Binder mutations against a DUF6752 domain-containing protein

Target, a DUF6752 domain-containing protein from Actinomycetes: MEKARPTAAAEQISALQRRVASLEAEVQEARRLNRHVAEVTDVVQEVLLPTANRDDDRLREVLDKYRESL

Starting minibinder: NKILIFLIKKQIKTVKKALKFIDKAIKKAKELFGDDSEEVKKLKEYKKIDKKMLKNLRKLLKMVKKGSSISSLQKKVSKIEKLKNEIMAIIS

Predicted structure:
Amino acid sequence: MEKARPTAAAEQISALQRRVASLEAEVQEARRLNRHVAEVTDVVQEVLLPTANRDDDRLREVLDKYRESL
Amino acid sequence: NKILIFLIKKQIKTVKKALKFIDKAIKKAKELFGDDSEEVKKLKEYKKIDKKMLKNLRKLLKMVKKGSSISSLQKKVSKIEKLKNEIMAIIS
Repeated sequence: MEKARPTAAAEQISALQRRVASLEAEVQEARRLNRHVAEVTDVVQEVLLPTANRDDDRLREVLDKYRESL
Repeated sequence: NKILIFLIKKQIKTVKKALKFIDKAIKKAKELFGDDSEEVKKLKEYKKIDKKMLKNLRKLLKMVKKGSSISSLQKKVSKIEKLKNEIMAIIS
């Protein structure tokens, strides 16, 4: 026989699971945003190189990715 | 250097948004695990490093606008890269 109708306990467990999932979602979004900043940092380093060494295709690629993530 | 200013301004906005999500996570982790939990401690360290990231990005922006030397700009970007590595070490 399953658990004796502990409706309040089942609701508390479900609410806790939702809160944990929400916490993990907040952390995952912060991680995604920091990864994006790191990717743009690589482009900033490229732009600081002398113009003859600059990779315009990489700059365009990162700008396109940045637009997609907004 | 309009492209550089544009990129750095977008990075600043993105880090500010990340900090808002970290603050929400800290609040939820305190409610779930307690103020002194390891979960809260790790998130507070994450926040501390991202605040350093924001500070250094703002300084980089000022240096670019003032026309600082390429060498000075590259040193600041290297510090930002090191902070990124610190973040990865905490959250991995």

Every structure and outcome here is a computed prediction, not a laboratory measurement.

1. Binder I91, in helix 3, touches target R31 and makes a backbone hydrogen bond to it. Is the I91->K variant worth synthesizing for tighter predicted binding? Result: Probably not; predicted binding looks unchanged, so the starting design stays. The lysine only grazes R31, while binder Y46 shifts a contact from target A30 to R31. Isoleucine seems dispensable here.

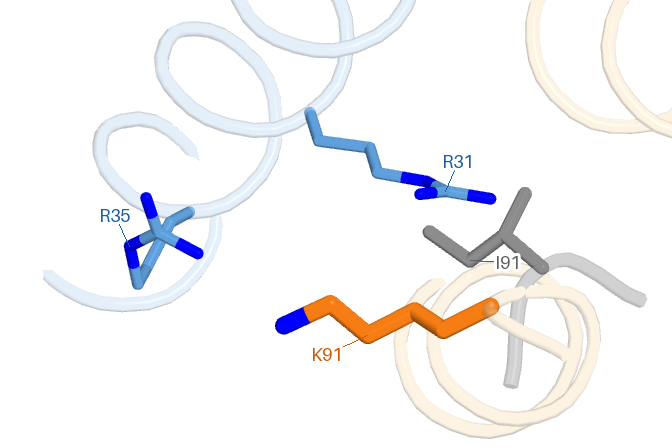
I91->K beside target R31 and R35, with the old side chain gray, the new one orange and target residues blue. Throughout, dashed lines are the polar contacts of just the one model drawn; the text follows the consensus of the predictions, so the two can differ.

2. Binder A29, in helix 1, rests against target L23. Would you expect A29->L to loosen the hold on the target? Result: Yes, the predicted hold is far weaker, and the mutation is dropped. No reliable complex emerges. Leucine probably needs more room than this close approach allows.

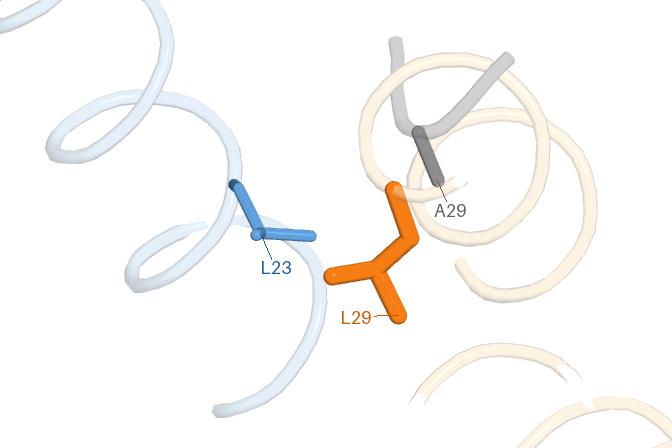
A29->L beside target L23.

3. Binder L32, in helix 1, lies against target R19, V20 and L23. Would L32->G be expected to raise or lower binding? Result: Lower it, in the prediction, so leucine stays. Glycine keeps only a faint contact with R19, although binder K10 gains one with target L70. Removing the side chain likely uncovers a hydrophobic patch, and glycine also tends to destabilize helices.

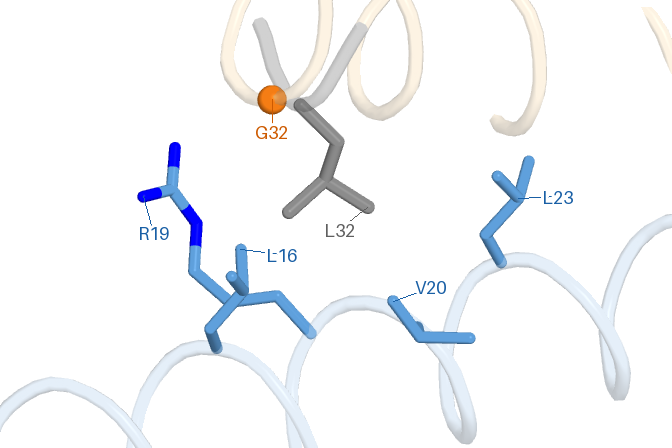
L32->G near target L16, R19, V20 and L23.

4. Is I91->E, at the binder position touching target R31, worth synthesizing for tighter predicted binding? Result: Probably not; predicted binding is about the same, and isoleucine stays. Glutamate touches R31 without forming a salt bridge. Its backbone hydrogen bond is lost, as are those from binder Y46 to the target backbone. With either charge tolerated, this position appears undemanding.

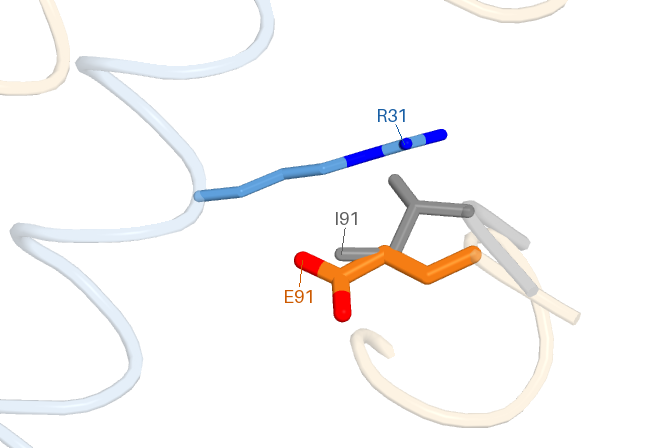
I91->E beside target R31.

5. Binder L57, in helix 2, has no steady target contact; in helix 3, L73 touches target L48 and E81 sits near the like-charged target D42. Would you expect L57->A, L73->P and E81->F together to loosen the hold? Result: Yes, the predicted loss is large, and all are discarded. The binder has no dependable placement. Proline may disrupt helix 3, but no mutation can be singled out.

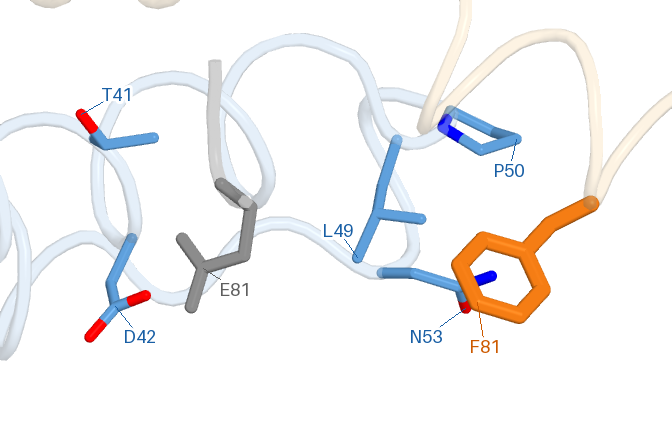
E81->F laid onto the earlier design's pose, near target T41, D42, L49 and P50.

6. Binder A18 (helix 1) touches target L33, binder L43 (helix 2) grazes target L23 and V27, and binder I87 (helix 3) meets target N34. Would A18->P, L43->F and I87->M be expected to raise or lower binding? Result: Lower it sharply, by prediction, so none is kept. The bound arrangement becomes uncertain. A mid-helix proline is a plausible cause, though the other mutations may contribute.

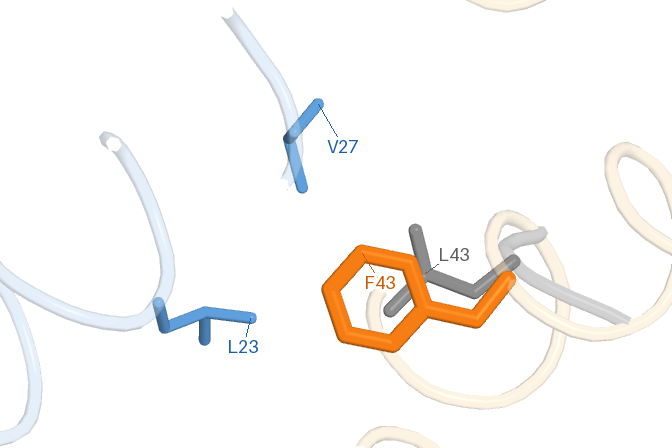
L43->F laid onto the earlier design's pose, beside target L23 and V27.

7. Binder F6, in helix 1, makes no lasting contact with the target. Is F6->N worth synthesizing for tighter predicted binding? Result: No, it is predicted to bind worse and is set aside. Asparagine makes no steady contact either, and binder L4 loses touch with target V47. The contacts do not clearly explain the decline.

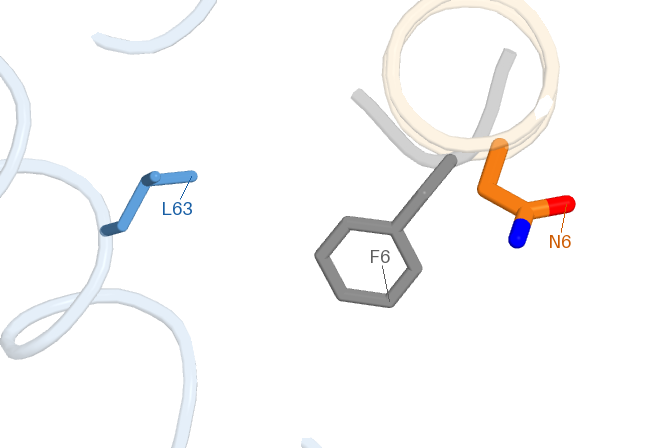
F6->N near target L63.

8. Would you expect A18->S, where the binder touches target L33, to loosen the hold? Result: No, the predicted hold is essentially unchanged, and alanine stays. Serine keeps the L33 contact and hydrogen bonds to target N34 and the backbone of target A30, while binder Y46 loses some contact with N34. Serine seems small enough to fit, but its bonds may only repay the cost of burying a hydroxyl.

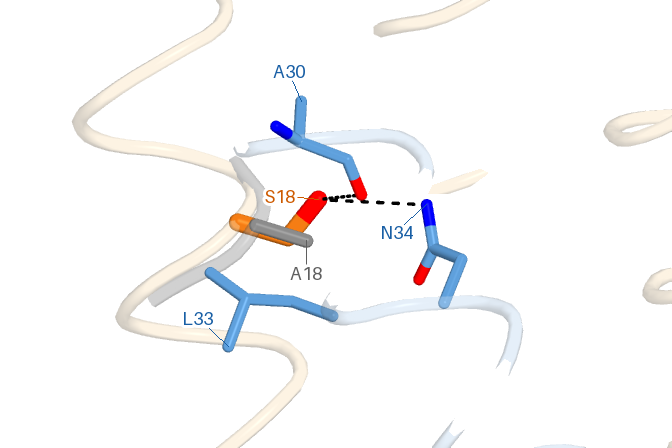
A18->S beside target A30, L33 and N34.

9. Binder Q11, in helix 1, touches target V37 and V40 and hydrogen bonds to target T41 and the V37 backbone. Would Q11->M be expected to raise or lower binding? Result: Raise it, in the prediction, making this the best design so far and the base for later variants. Methionine gives up the hydrogen bonds and nestles against V40 and T41. Binder V77 and M88 also gain contacts with target V44 and A38, respectively. A flexible, nonpolar side chain probably suits this valine-rich surface better than an amide.

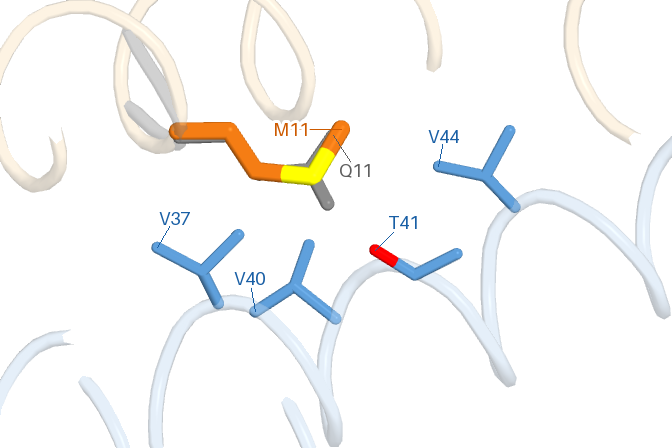
Q11->M among target V37, V40, T41 and V44.

10. Binder A18 still rests on target L33. Is A18->V worth synthesizing for tighter predicted binding? Result: No, it is predicted to bind far worse, and alanine remains. Valine touches target L33 and N34, but binder K17 loses L33, and binder Y46 loses packing with N34 and its bond to the target R31 backbone. Since serine was tolerated, the branched side chain probably crowds a tight spot.

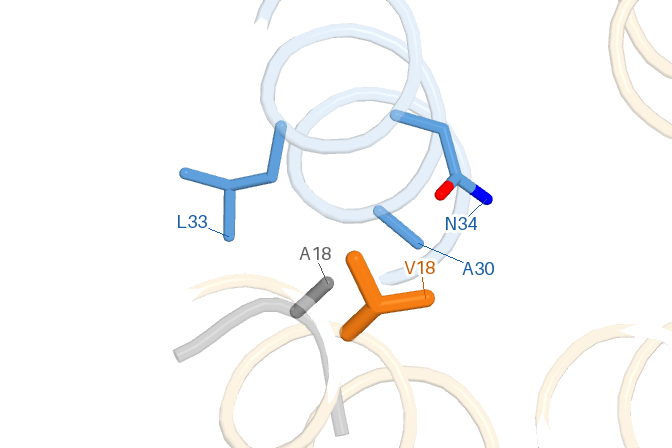
A18->V beside target A30, L33 and N34.

11. Binder L7, in helix 1, covers target V40, V43 and V44; binder A18 touches target L33; binder E81 lies by target D42 and Q45. Would you expect L7->D, A18->F and E81->R to loosen the hold? Result: Yes, greatly, according to the prediction, so all are dropped. No trustworthy complex forms. A charge among valines or a ring at position 18 could each be responsible, masking any benefit from arginine near D42.

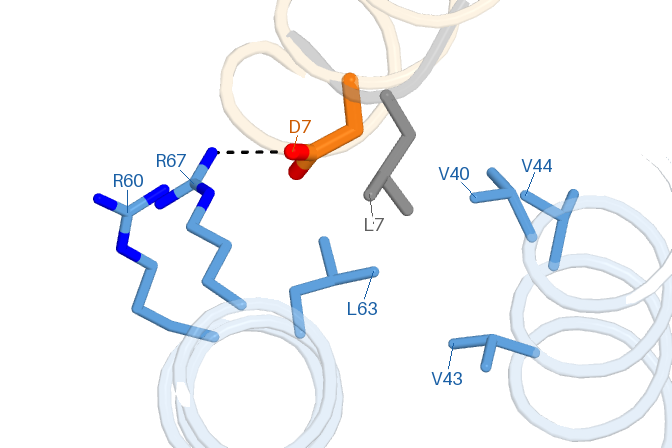
L7->D near target V40, V43, V44 and L63.

12. Binder L32 contacts target R19, V20 and L23, binder E81 neighbors target D42 and Q45, and binder I91 meets target R31. Would L32->N, E81->D and I91->V be expected to raise or lower binding? Result: Lower it, by prediction, and none is carried forward. Asparagine hydrogen bonds to R19 but leaves V20 and L23, aspartate keeps a negative charge near D42, and valine touches target V27 and R31. Lost hydrophobic cover at position 32 would echo the glycine variant, though it is not isolated here.

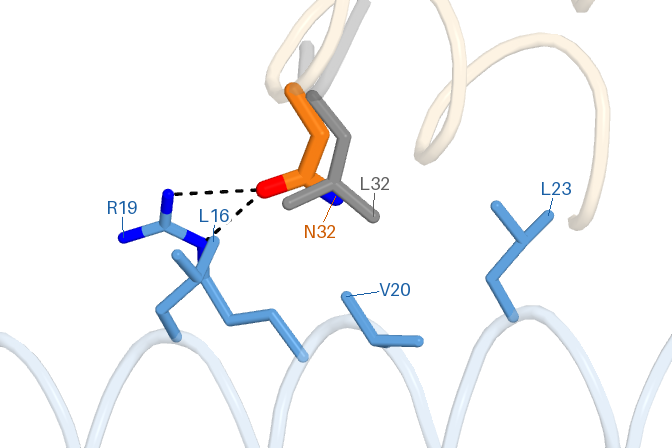
L32->N near target L16, R19, V20 and L23.

13. Is A18->Y, replacing the binder's methyl group against target L33, worth synthesizing for tighter predicted binding? Result: No, predicted binding is much worse, and the mutation is discarded. The binder cannot be placed with confidence. A space that seems cramped for valine is unlikely to take an aromatic ring.

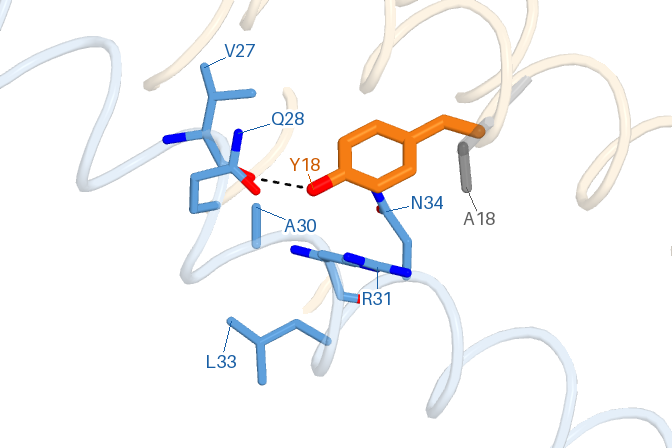
A18->Y near target A30, R31, L33 and N34.

14. Binder M11 touches target V40 and T41, binder E81 lies by target D42 and Q45, and binder M88, in helix 3, touches target R35 and A38. Would you expect M11->F, E81->D and M88->F to loosen the hold? Result: Yes, the predicted hold weakens severely, so none is kept. There is no credible docking arrangement. Rigid rings may fit poorly where methionines can bend, but the individual effects are unknown.

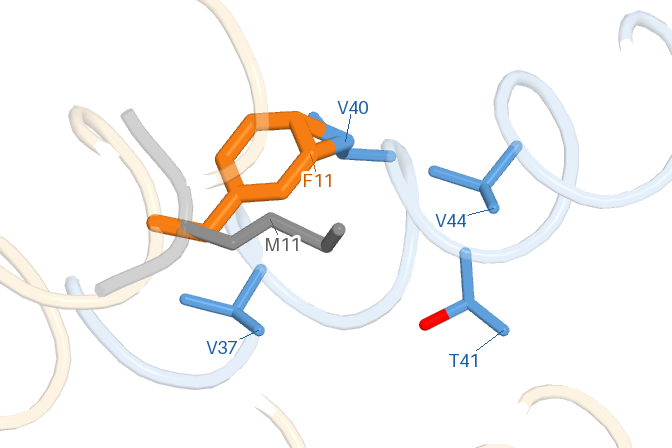
M11->F among target V37, V40, T41 and V44.

15. Binder M11 meets target V40 and T41, binder A29 meets target L23, and binder D50, in helix 2, hydrogen bonds to target N34. Would M11->V, A29->L and D50->N be expected to raise or lower binding? Result: Lower it greatly, in the prediction, and all are dropped. The complex is again uncertain. A29->L did this alone earlier, so little can be inferred about the other two.

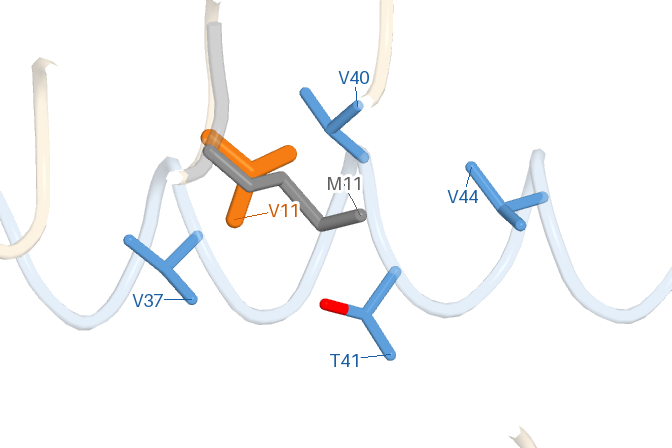
M11->V among target V37, V40, T41 and V44.

16. In binder helix 1, L7 covers target V40, V43 and V44, F21 spans target E26, E29, A30 and L33, and F33 grazes target L23. Is a variant with L7->V, F21->M and F33->Q worth synthesizing for tighter predicted binding? Result: No, it is predicted to bind far worse and is set aside. No reliable placement is found. Each mutation trims hydrophobic bulk, which may weaken the interface or the binder's fold.

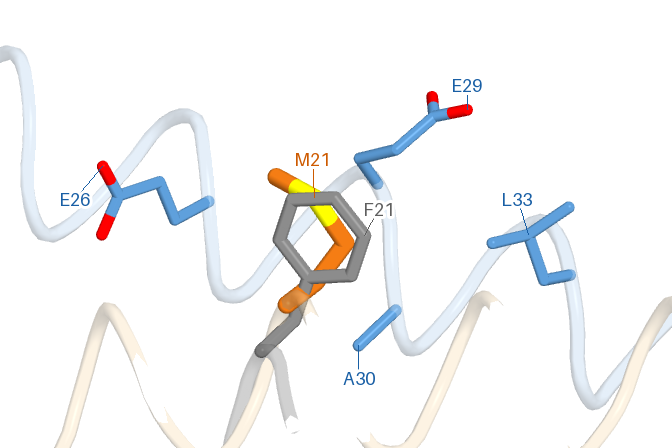
F21->M beside target E26, E29, A30 and L33.

17. Binder I3, in helix 1, grazes target L63, and binder I91 meets target R31. Binder Y46, in helix 2, touches target A30 and N34 and hydrogen bonds to N34 and the backbone of A30 and R31. Would you expect I3->K, Y46->L and I91->M to loosen the hold? Result: Yes, by a large predicted margin, so none is retained. Lysine has no steady contact and leucine only brushes N34, while methionine keeps R31 and adds N34. Losing the tyrosine's reach and hydroxyl is the likeliest cause, although it was not tested alone.

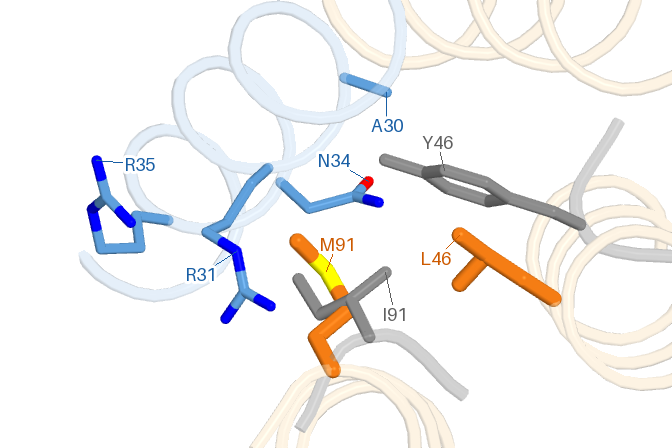
I91->M and Y46->L near target A30, R31, N34 and R35.

18. Binder F21 lies across target E26, E29, A30 and L33. Would F21->Y be expected to raise or lower binding? Result: Neither; predicted binding is about level, and phenylalanine stays. Tyrosine touches the same residues, which suggests that the ring does the work and the hydroxyl adds little.

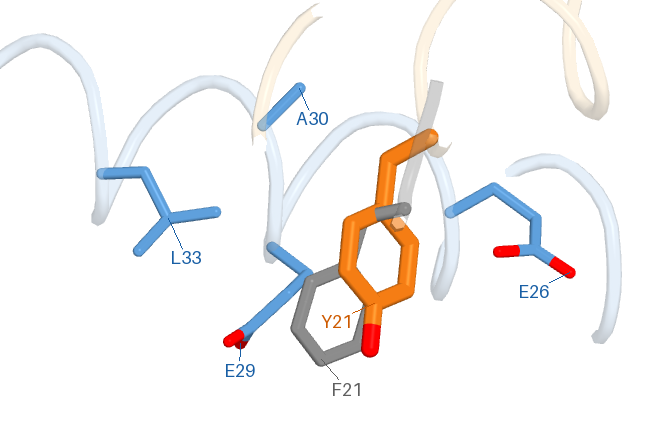
F21->Y beside target E26, E29, A30 and L33.

19. In binder helix 1, K17 touches target L33 and K24 touches target E26; binder E81 touches target Q45 and sits near target D42. Is a variant with K17->Q, K24->R and E81->V worth synthesizing for tighter predicted binding? Result: Yes, likely worth it; predicted binding improves, and all three are kept. Glutamine only skims L33, arginine forms a salt bridge with E26, and valine keeps the Q45 contact while removing a negative charge near D42. Better charge matching is a plausible reason, but no single mutation can take the credit.

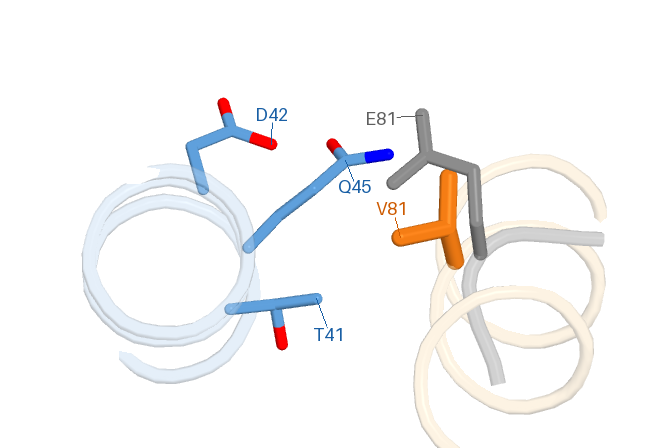
E81->V near target T41, D42 and Q45.

The best design overall carries Q11->M, K17->Q, K24->R and E81->V, and is predicted to bind far better than the starting design, with a confidently modelled interface: NKILIFLIKKMIKTVKQALKFIDRAIKKAKELFGDDSEEVKKLKEYKKIDKKMLKNLRKLLKMVKKGSSISSLQKKVSKIVKLKNEIMAIIS

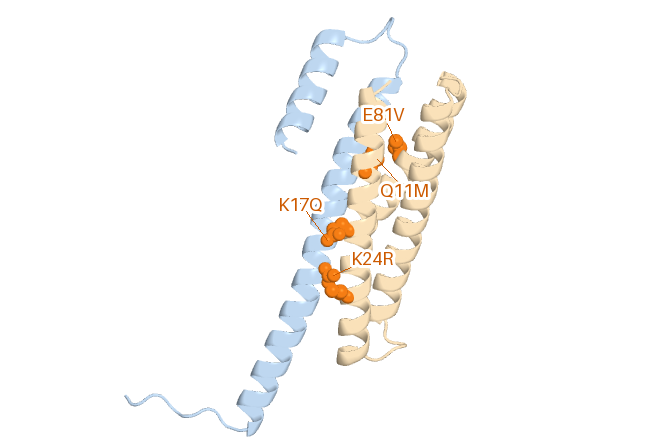
The final complex, with the target pale blue, the binder pale orange and side chains that differ from the start as orange spheres.

What does this target want from a binder? The predictions favor nonpolar side chains along its helical face: binder L4, L7 and M11 over target V40, T41 and V44, binder L32 over target V20 and L23, and an aromatic ring at binder position 21 beside target A30 and L33. Methionine at 11 is the only improvement traced to one mutation. Binder positions 18 and 29 appear to need small residues, with alanine at both and serine tolerated at 18.

The favored design also keeps binder Y46 and D50 hydrogen bonded to target N34. It sets binder R24 and K28 against target E26, and binder K84 and a neutral V81 near target D42, although these charge effects were not isolated. Binder position 91 accepts varied side chains.

The predictions argue against added bulk at binder positions 18 and 29, against stripping the side chain at 32, and against swapping F6 for asparagine despite its lack of steady contacts. Helix prolines, a charge at position 7 and loss of Y46 also look risky, though each was tried only alongside other mutations.